User: What surface does this antibody Fv cover on its target, a DUF2188 domain-containing protein from Rhizobiaceae?

Target: MEKCFDIIPHSSGWIYVIDGKASASYPSYSLALKAARLHALRETDTLRRIVFRRQELNGQMIAVKPEGSRPAV

Starting Fv: VH: QVQLVQSGAEVKKPGASVKVSCKASGYQFLLQLIHWVRQAPGQGLEWMGRIIVFFDITKYAPRLQDRVTMTRDTSTSTVYMELSSLRSEDTAVYYCARADVDDGSSIDVWGQGTTVTVSS VL: DVVMTQSPLSLPVTLGQPASISCKSSQSLVDDDGDNYLNWFQQRPGQSPRRLIYKASTRASGVPDRFSGSGSGTDFTLKISRVEAEDVGVYYCMQNFQLPDTFGQGTRLEIK

Predicted starting complex, target first:
Amino acid sequence: MEKCFDIIPHSSGWIYVIDGKASASYPSYSLALKAARLHALRETDTLRRIVFRRQELNGQMIAVKPEGSRPAV
Amino acid sequence: QVQLVQSGAEVKKPGASVKVSCKASGYQFLLQLIHWVRQAPGQGLEWMGRIIVFFDITKYAPRLQDRVTMTRDTSTSTVYMELSSLRSEDTAVYYCARADVDDGSSIDVWGQGTTVTVSS
Amino acid sequence: DVVMTQSPLSLPVTLGQPASISCKSSQSLVDDDGDNYLNWFQQRPGQSPRRLIYKASTRASGVPDRFSGSGSGTDFTLKISRVEAEDVGVYYCMQNFQLPDTFGQGTRLEIK
């Protein structure tokens, strides 16, 4: 079964949502994503089968690479 | 920048326990994956386990899971590894090491190592 | 568990000459995006390991460009274009594709 973490703007920060439950608020997208990745590792040995999505300003969800890598740019 | 500073060398008798500390500095402690790796004299590296510091969740190597415990103290930015029922085969240098999930979860910073000698 | 096999285990090299170390894994380390979960570490005498290469070919910060990594899937290579005296030590490959993380046996590089 695929697990999906949605990283969403919320109030004055960012949260991640998994299984209908929201996280605490984080001051940035990058911190919320890092926390989501760490959360996923609680239940799995690898992030490769986990779906991560970021909400864009227009409300659209876009895929984010499950395993972190340094930004290309 | 993360630095990992470990506790000093230990000499133990068979059957005893040892607890090695690893203090993180410079980078945000809670967001780290901390691994423990040991190296017996003249031998290679053996992964012992890791702790997800933020959630206090551990995973141990199957060969060691009944003897190893990893914990953390967020107030002192310190992770601990305790190995019980020591044998002479546990004589090794014990390293803590950090990995970052934003960098492929690859180990990138190592502590200086802690020598544990188990002798009768 | 993923078994990592290094060759050679002992590597005497003349100063200024190239060196090449092979690492083979018992299963593929490449993900769907083409990333290989293979790392190289250097351990100088009396020191902790130091990361040289991660994701098979990405040089870690502060590592001289004479070090390079290549390979994909199950076959990986670390190359040193011109060996210097400071390169003496033991070199390990490690996979972090699945737990437990596992290391090769090490390759001891010496100046002959």

Advisor: It covers one face of a helix, where leucines lie among positively charged side chains, along with neighbouring loops. All structures and outcomes here are predictions from a model, with no experiment behind them.

H: and L: mark the antibody's heavy and light chains, and target residues have no prefix. Numbering runs sequentially along each chain. Every variant is compared with the parent sequence, meaning the best design up to that point.

User: What does H:D103Y do?

Advisor: H:Asp103, in CDR-H3, only grazes Gly68. With tyrosine, predicted binding is essentially unchanged. The ring rests against Arg70 to no evident benefit, and the mutation is not kept.

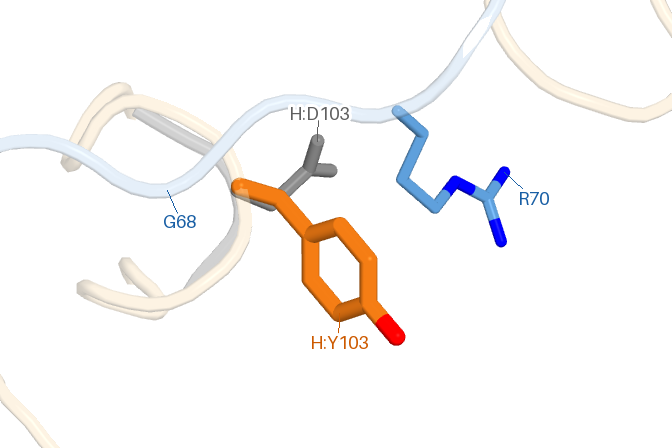
H:D103Y near Gly68 and Arg70, with the old side chain gray, the new one orange and target residues blue. In every panel, a dashed line is a polar contact in that particular model; a bond that most other predictions lack is treated as absent in the text.

User: How about H:L31D with L:D31Q?

Advisor: H:Leu31 in CDR-H1 lies against Lys34, and L:Asp31 in CDR-L1 against Arg48. The pair is predicted to weaken binding. No reliable pose emerges; losing a nonpolar contact on the helix may matter, but either mutation could be responsible.

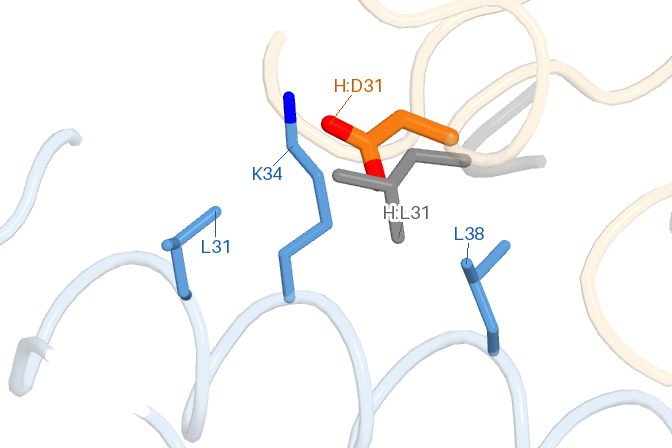
H:L31D beside the target's Leu31, Lys34 and Leu38.

User: And H:K59R with H:D102T?

Advisor: H:Lys59 in CDR-H2 forms a salt bridge with Asp45. H:Asp102 in CDR-H3 pairs with Lys34 and Arg37 and shares a backbone hydrogen bond with Ser69. This variant is predicted to bind more weakly. Its placement is uncertain, but arginine keeps its position's charge and threonine does not, making H:D102T the likelier cause.

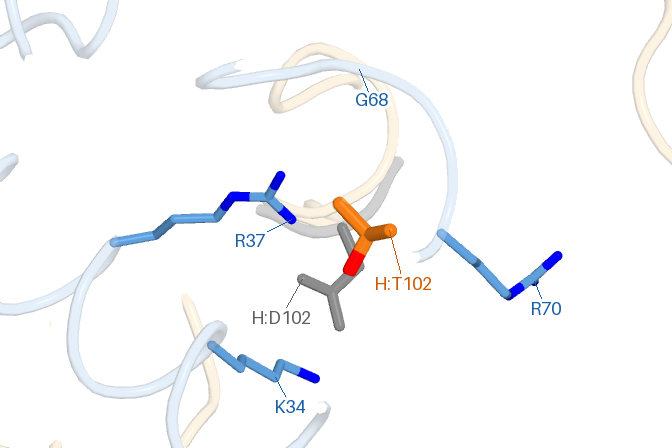
H:D102T with Lys34, Arg37, Gly68 and Arg70.

User: What happens with H:D103E?

Advisor: This lengthens the aspartate that brushes Gly68, and predicted binding stays about the same. Glutamate also just skims Gly68, so the extra reach seems to offer nothing.

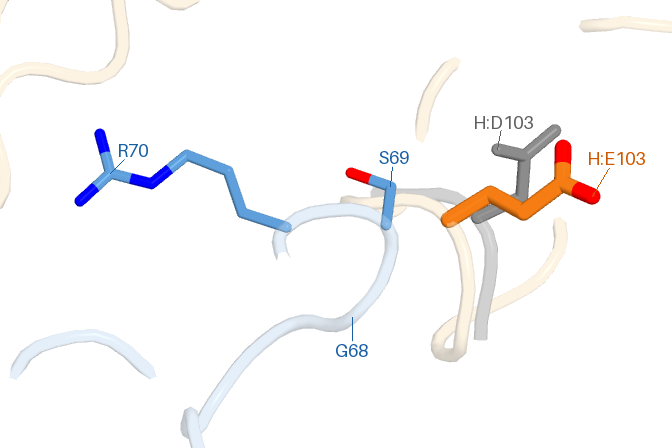
H:D103E near Gly68, Ser69 and Arg70.

User: What about H:L31G plus L:Y37F?

Advisor: H:Leu31 contacts Lys34, while L:Tyr37 in CDR-L1 sits against Arg48 and Glu67. Predicted binding is reduced. Without a dependable pose, the cost of removing the leucine side chain cannot be separated from that of removing the tyrosine hydroxyl.

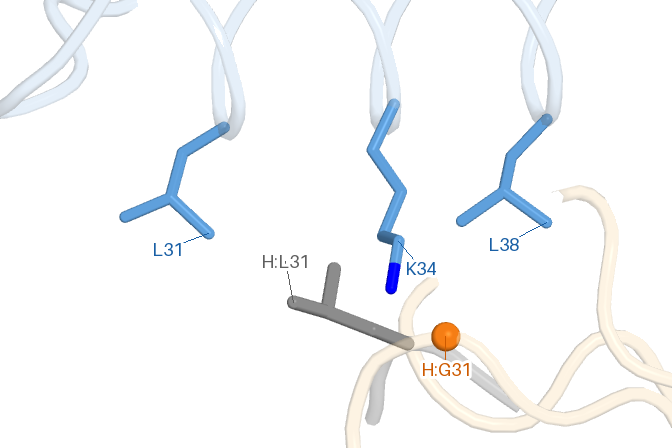
H:L31G beside the target's Leu31, Lys34 and Leu38.

User: How does H:F54I fare?

Advisor: H:Phe54 in CDR-H2 makes only glancing contact with Tyr26 and Leu38. The mutation is predicted to strengthen binding, and it enters the parent sequence. Isoleucine settles against Leu38, suggesting that a compact, branched side chain fits this spot better than a ring. The backbone bond from H:Asp102 to Ser69 is lost.

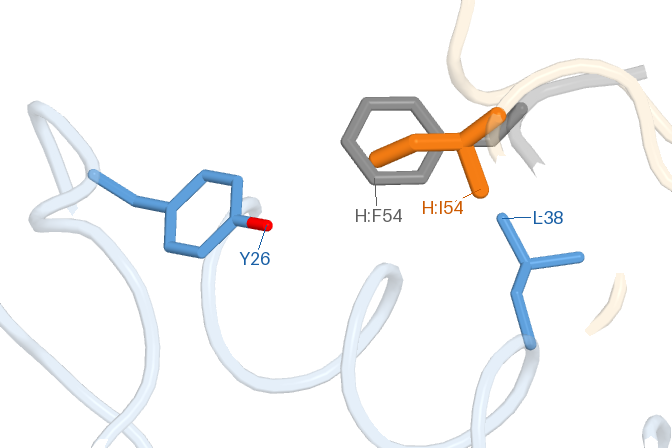
H:F54I with Tyr26 and Leu38.

User: What if H:D102T is paired with L:L99I?

Advisor: H:Asp102 bridges to Lys34 and Arg37, and L:Leu99 in CDR-L3 touches Asp45. Predicted binding is sharply reduced. Isoleucine still meets Asp45, but threonine merely grazes Glu67 and Ser69. H:Asp100 also loses its salt bridge to Lys34, and L:Tyr37 leaves Arg48. Both variants containing H:D102T suffer, which suggests that the basic helix needs an acid here.

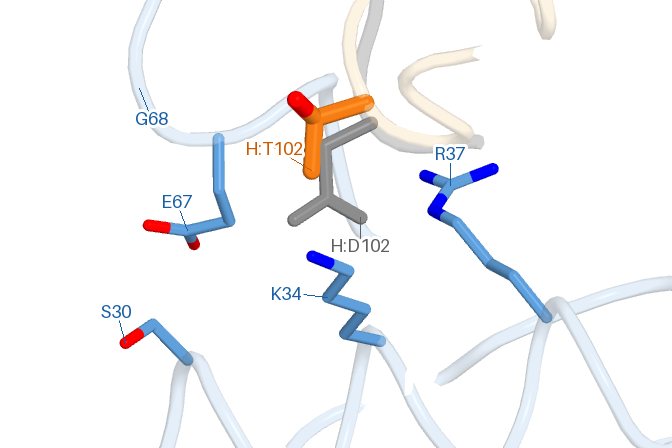
H:D102T among Ser30, Lys34, Arg37, Glu67 and Gly68.

User: What does H:D103K do?

Advisor: In the current parent sequence, H:Asp103 forms a salt bridge with Arg70. Reversing the charge leaves predicted binding roughly unchanged. Lysine hardly reaches Glu67, and the antibody shifts: CDR-L1 gains contacts with Arg49 and Leu47 but gives up Arg48, and H:Ile54 leaves Leu38. These changes may offset one another.

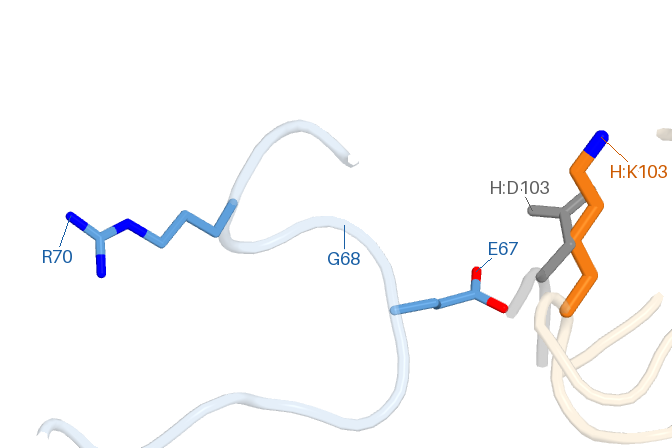
H:D103K near Glu67, Gly68 and Arg70.

User: And H:I57A together with L:K55N?

Advisor: H:Ile57 in CDR-H2 rests on Arg42, and L:Lys55 in CDR-L2 sits close to Lys65, another positive charge. The combination is predicted to boost binding, and both mutations are carried forward. Alanine still touches Arg42, while asparagine hydrogen-bonds to the Ser69 backbone. Relief of charge repulsion is a plausible reason, though neither mutation appears alone.

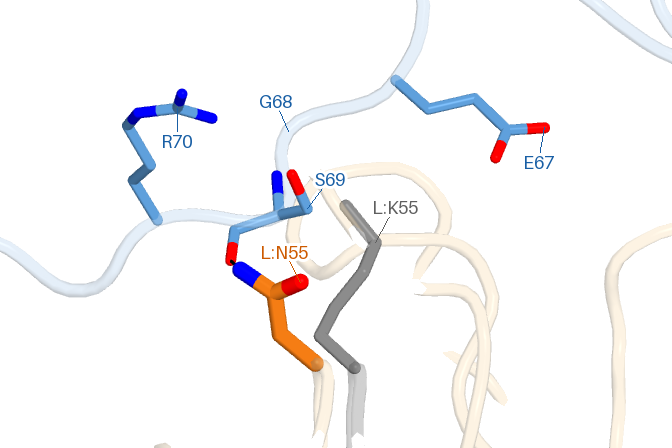
L:K55N beside Glu67, Gly68, Ser69 and Arg70.

User: What about H:F55Q with H:D100Y?

Advisor: H:Phe55 in CDR-H2 covers Leu38, His39 and Arg42, and H:Asp100 in CDR-H3 pairs with Lys34. This variant is predicted to bind much more weakly. It cannot be placed with confidence, but it probably pays for giving up both a broad nonpolar contact and a salt bridge.

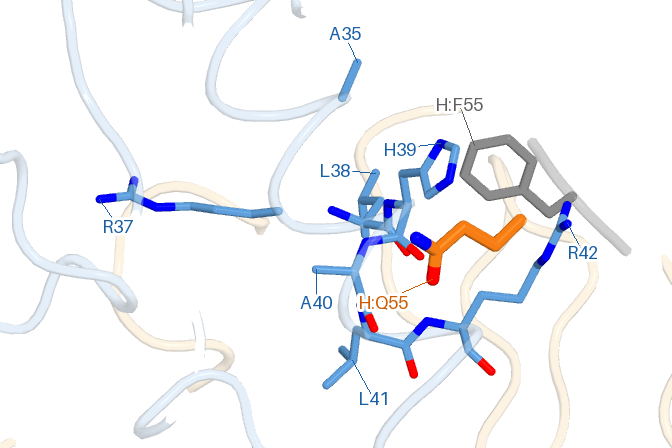
H:F55Q, overlaid on the parent's pose, near Leu38, His39 and Arg42.

User: How do H:I52D and L:D35E fare?

Advisor: H:Ile52 in CDR-H2 nestles against Leu38, Leu41 and Arg42. L:Asp35 in CDR-L1 pairs with Lys65 and hydrogen-bonds to Ser69. These mutations are predicted to diminish binding greatly. The new contacts are uncertain, although burying a charge against leucines seems costlier than lengthening an existing acid.

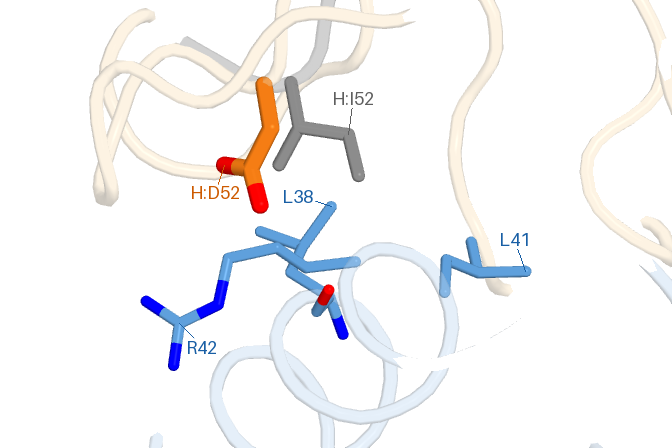
H:I52D with Leu38, Leu41 and Arg42.

User: What happens with H:V101I?

Advisor: H:Val101 in CDR-H3 lies against Lys34, Arg37 and Leu38. Predicted binding is about the same, so valine stays. Isoleucine additionally reaches Leu41 and Leu47, and H:Arg50 trades its hydrogen bond to the Leu41 backbone for a salt bridge with Asp45. The contacts do not explain why the wider reach brings no gain.

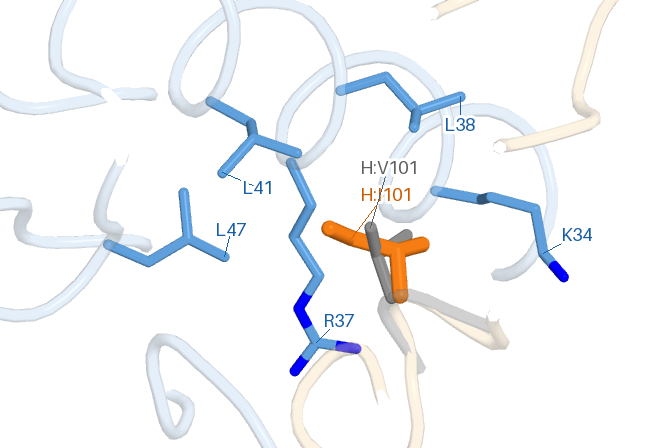
H:V101I among Lys34, Arg37, Leu38, Leu41 and Leu47.

User: And H:L33Y with H:S105Y?

Advisor: H:Leu33 in CDR-H1 now only brushes Leu38 and Leu41, and H:Ser105 in CDR-H3 skims Glu67. Predicted binding is reduced. Both tyrosines meet Leu41, and H:Tyr105 also reaches Leu47. The antibody shifts, gaining light-chain contacts with Leu47 but losing the H:Asp100 bridge to Lys34 and the H:Ile54 contact with Leu38. The added bulk may be displacing it.

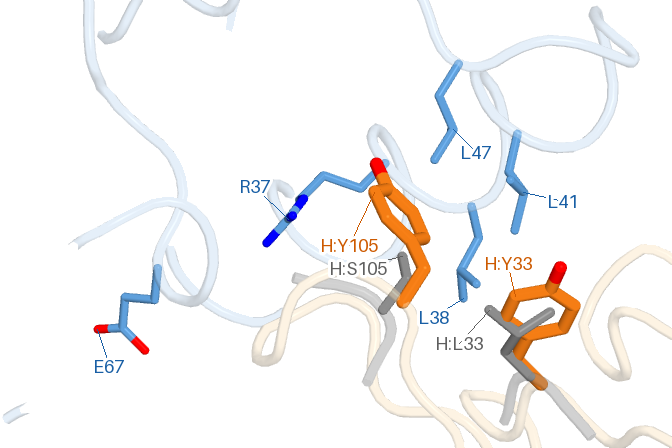
H:S105Y and H:L33Y near Leu38, Leu41, Leu47 and Glu67.

User: What do H:V101D and L:D35Y do?

Advisor: H:Val101 touches Lys34, Arg37 and Leu38, while L:Asp35 engages Lys65 and Ser69. Together they are predicted to weaken binding. In a shifted pose, tyrosine lies on Glu67, and the new aspartate bridges to Lys34 but misses Leu38. H:Asp100 loses Lys34, so the variant may simply swap salt bridges while sacrificing nonpolar contact.

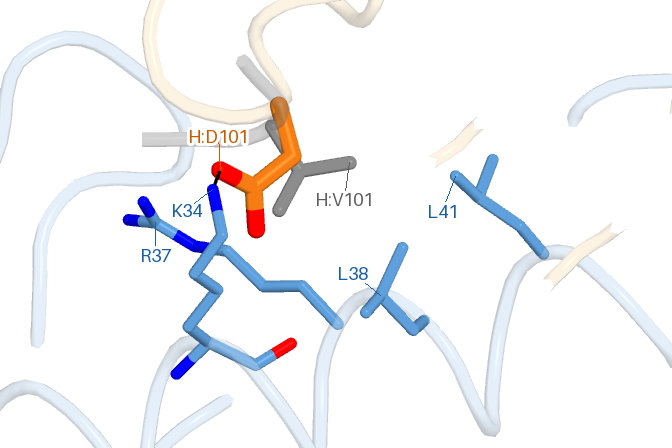
H:V101D with Lys34, Arg37, Leu38 and Leu41.

User: How about H:S105P with L:D35N?

Advisor: H:Ser105 scarcely contacts Glu67, and L:Asp35 holds Lys65 and Ser69. Predicted binding is improved, and this variant becomes the parent sequence. Proline sits against Leu41, whereas asparagine has no lasting partner. H:Arg50 moves from the Leu41 backbone to Asp45, and packing loosens between H:Ile54 and Leu38 and between H:Asp102 and Lys34. Proline may help by covering Leu41 with little bulk and stiffening its loop, but the credit cannot be divided.

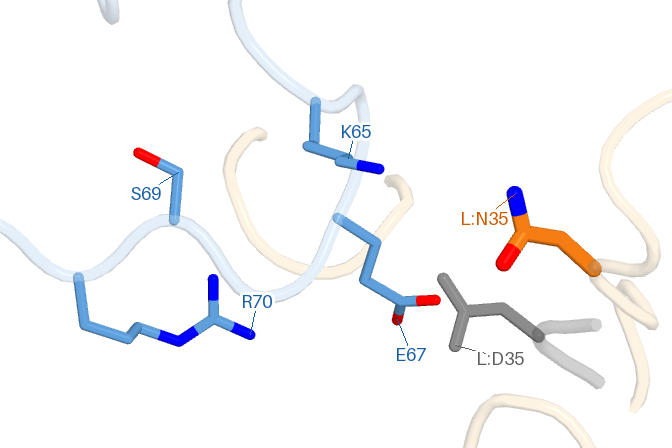
L:D35N near Lys65, Glu67, Ser69 and Arg70.

User: What about H:L33E plus H:D103S?

Advisor: H:Leu33 lightly touches Leu38 and Leu41, as H:Asp103 does Glu67. The variant is predicted to bind far more weakly. Both replacements keep those faint contacts, yet H:Asp100, H:Val101 and H:Asp102 all lose their hold on Lys34, which ends up near the positive H:Arg98. Since position H:103 tolerates other substitutions, the glutamate beside the leucines is the stronger suspect.

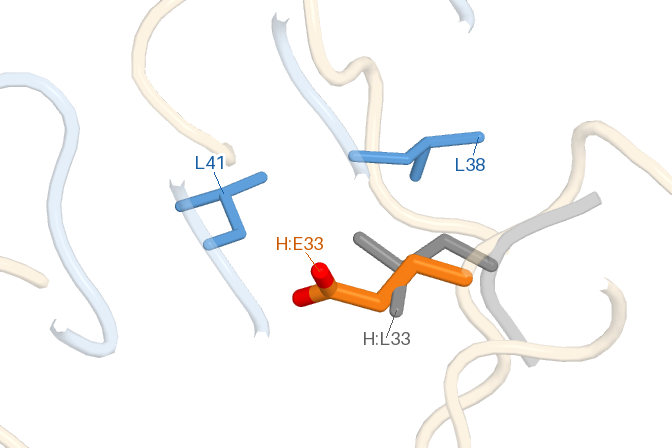
H:L33E with Leu38 and Leu41.

User: And H:A57S with L:F97Y?

Advisor: H:Ala57 touches Arg42. L:Phe97 in CDR-L3 lies against Arg48 and hydrogen-bonds to it through the backbone. Predicted binding is effectively unchanged, and neither mutation is kept. The same contacts persist, so the added hydroxyls appear to contribute little.

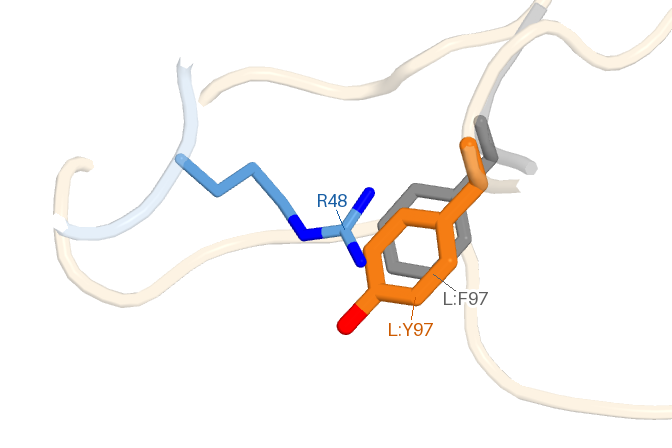
L:F97Y beside Arg48.

User: What happens with H:L31F and H:L33F?

Advisor: H:Leu31 now contacts the target's Leu31, Lys34, Ala35 and Leu38, while H:Leu33 grazes Leu38 and Leu41. The pair is predicted to diminish binding severely. H:Phe31 adds Tyr26 and H:Phe33 presses closer on its leucines, but the antibody moves: H:Pro105 leaves Leu41, and L:Asp31 and L:Tyr37 leave Arg48. The larger rings seem to gain local contact at the expense of the overall fit.

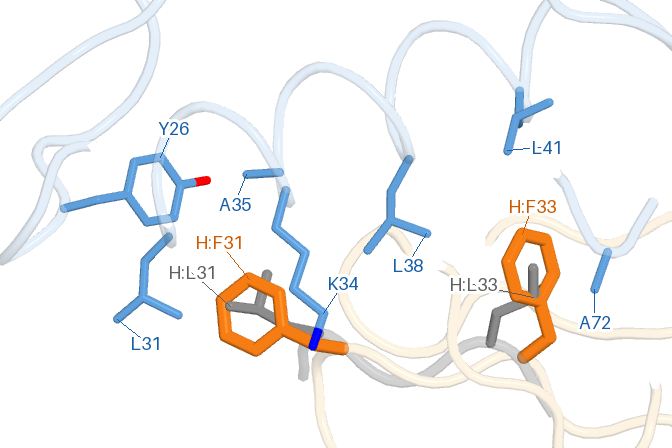
H:L31F and H:L33F near the target's Tyr26, Leu31, Lys34, Leu38 and Leu41.

User: Which design ranks highest overall?

Advisor: The one carrying H:F54I, H:I57A, H:S105P, L:D35N and L:K55N. It is predicted to bind much more tightly than the starting Fv, with a confidently modelled interface.

Its sequence: VH: QVQLVQSGAEVKKPGASVKVSCKASGYQFLLQLIHWVRQAPGQGLEWMGRIIVIFDATKYAPRLQDRVTMTRDTSTSTVYMELSSLRSEDTAVYYCARADVDDGPSIDVWGQGTTVTVSS VL: DVVMTQSPLSLPVTLGQPASISCKSSQSLVDDDGNNYLNWFQQRPGQSPRRLIYNASTRASGVPDRFSGSGSGTDFTLKISRVEAEDVGVYYCMQNFQLPDTFGQGTRLEIK

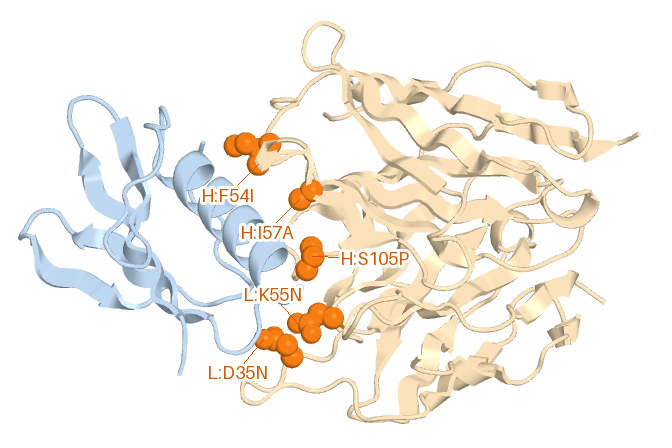
The whole final complex, with the target pale blue, the binder pale orange and side chains that differ from the start as orange spheres.

User: So what does this target want from a binder?

Advisor: The predictions favor nonpolar cover along the helix, centred on Leu38 and Leu41 and supplied by H:Leu31, H:Ile52, H:Phe55, H:Val101 and H:Pro105. At the edges, H:Ile54 meets Tyr26, and the small H:Ala57 suffices against Arg42.

Around that patch they favor complementary charges: H:Asp100 and H:Asp102 toward Lys34, the latter also toward Arg37, and H:Arg50 and H:Lys59 toward Asp45. The light chain holds Arg48 with L:Asp31 and the aromatic L:Tyr37 and L:Phe97. Neutral asparagines suit L:35 and L:55, while H:103 accepts varied chemistry.

The cautions come from paired mutations and so are less certain. The predictions argue against acids at the nonpolar positions, removing the acids at H:100 and H:102, and large rings at H:33 combined with more bulk at H:31 or H:105. They favor compact side chains that fit the helix while leaving its salt bridges in place.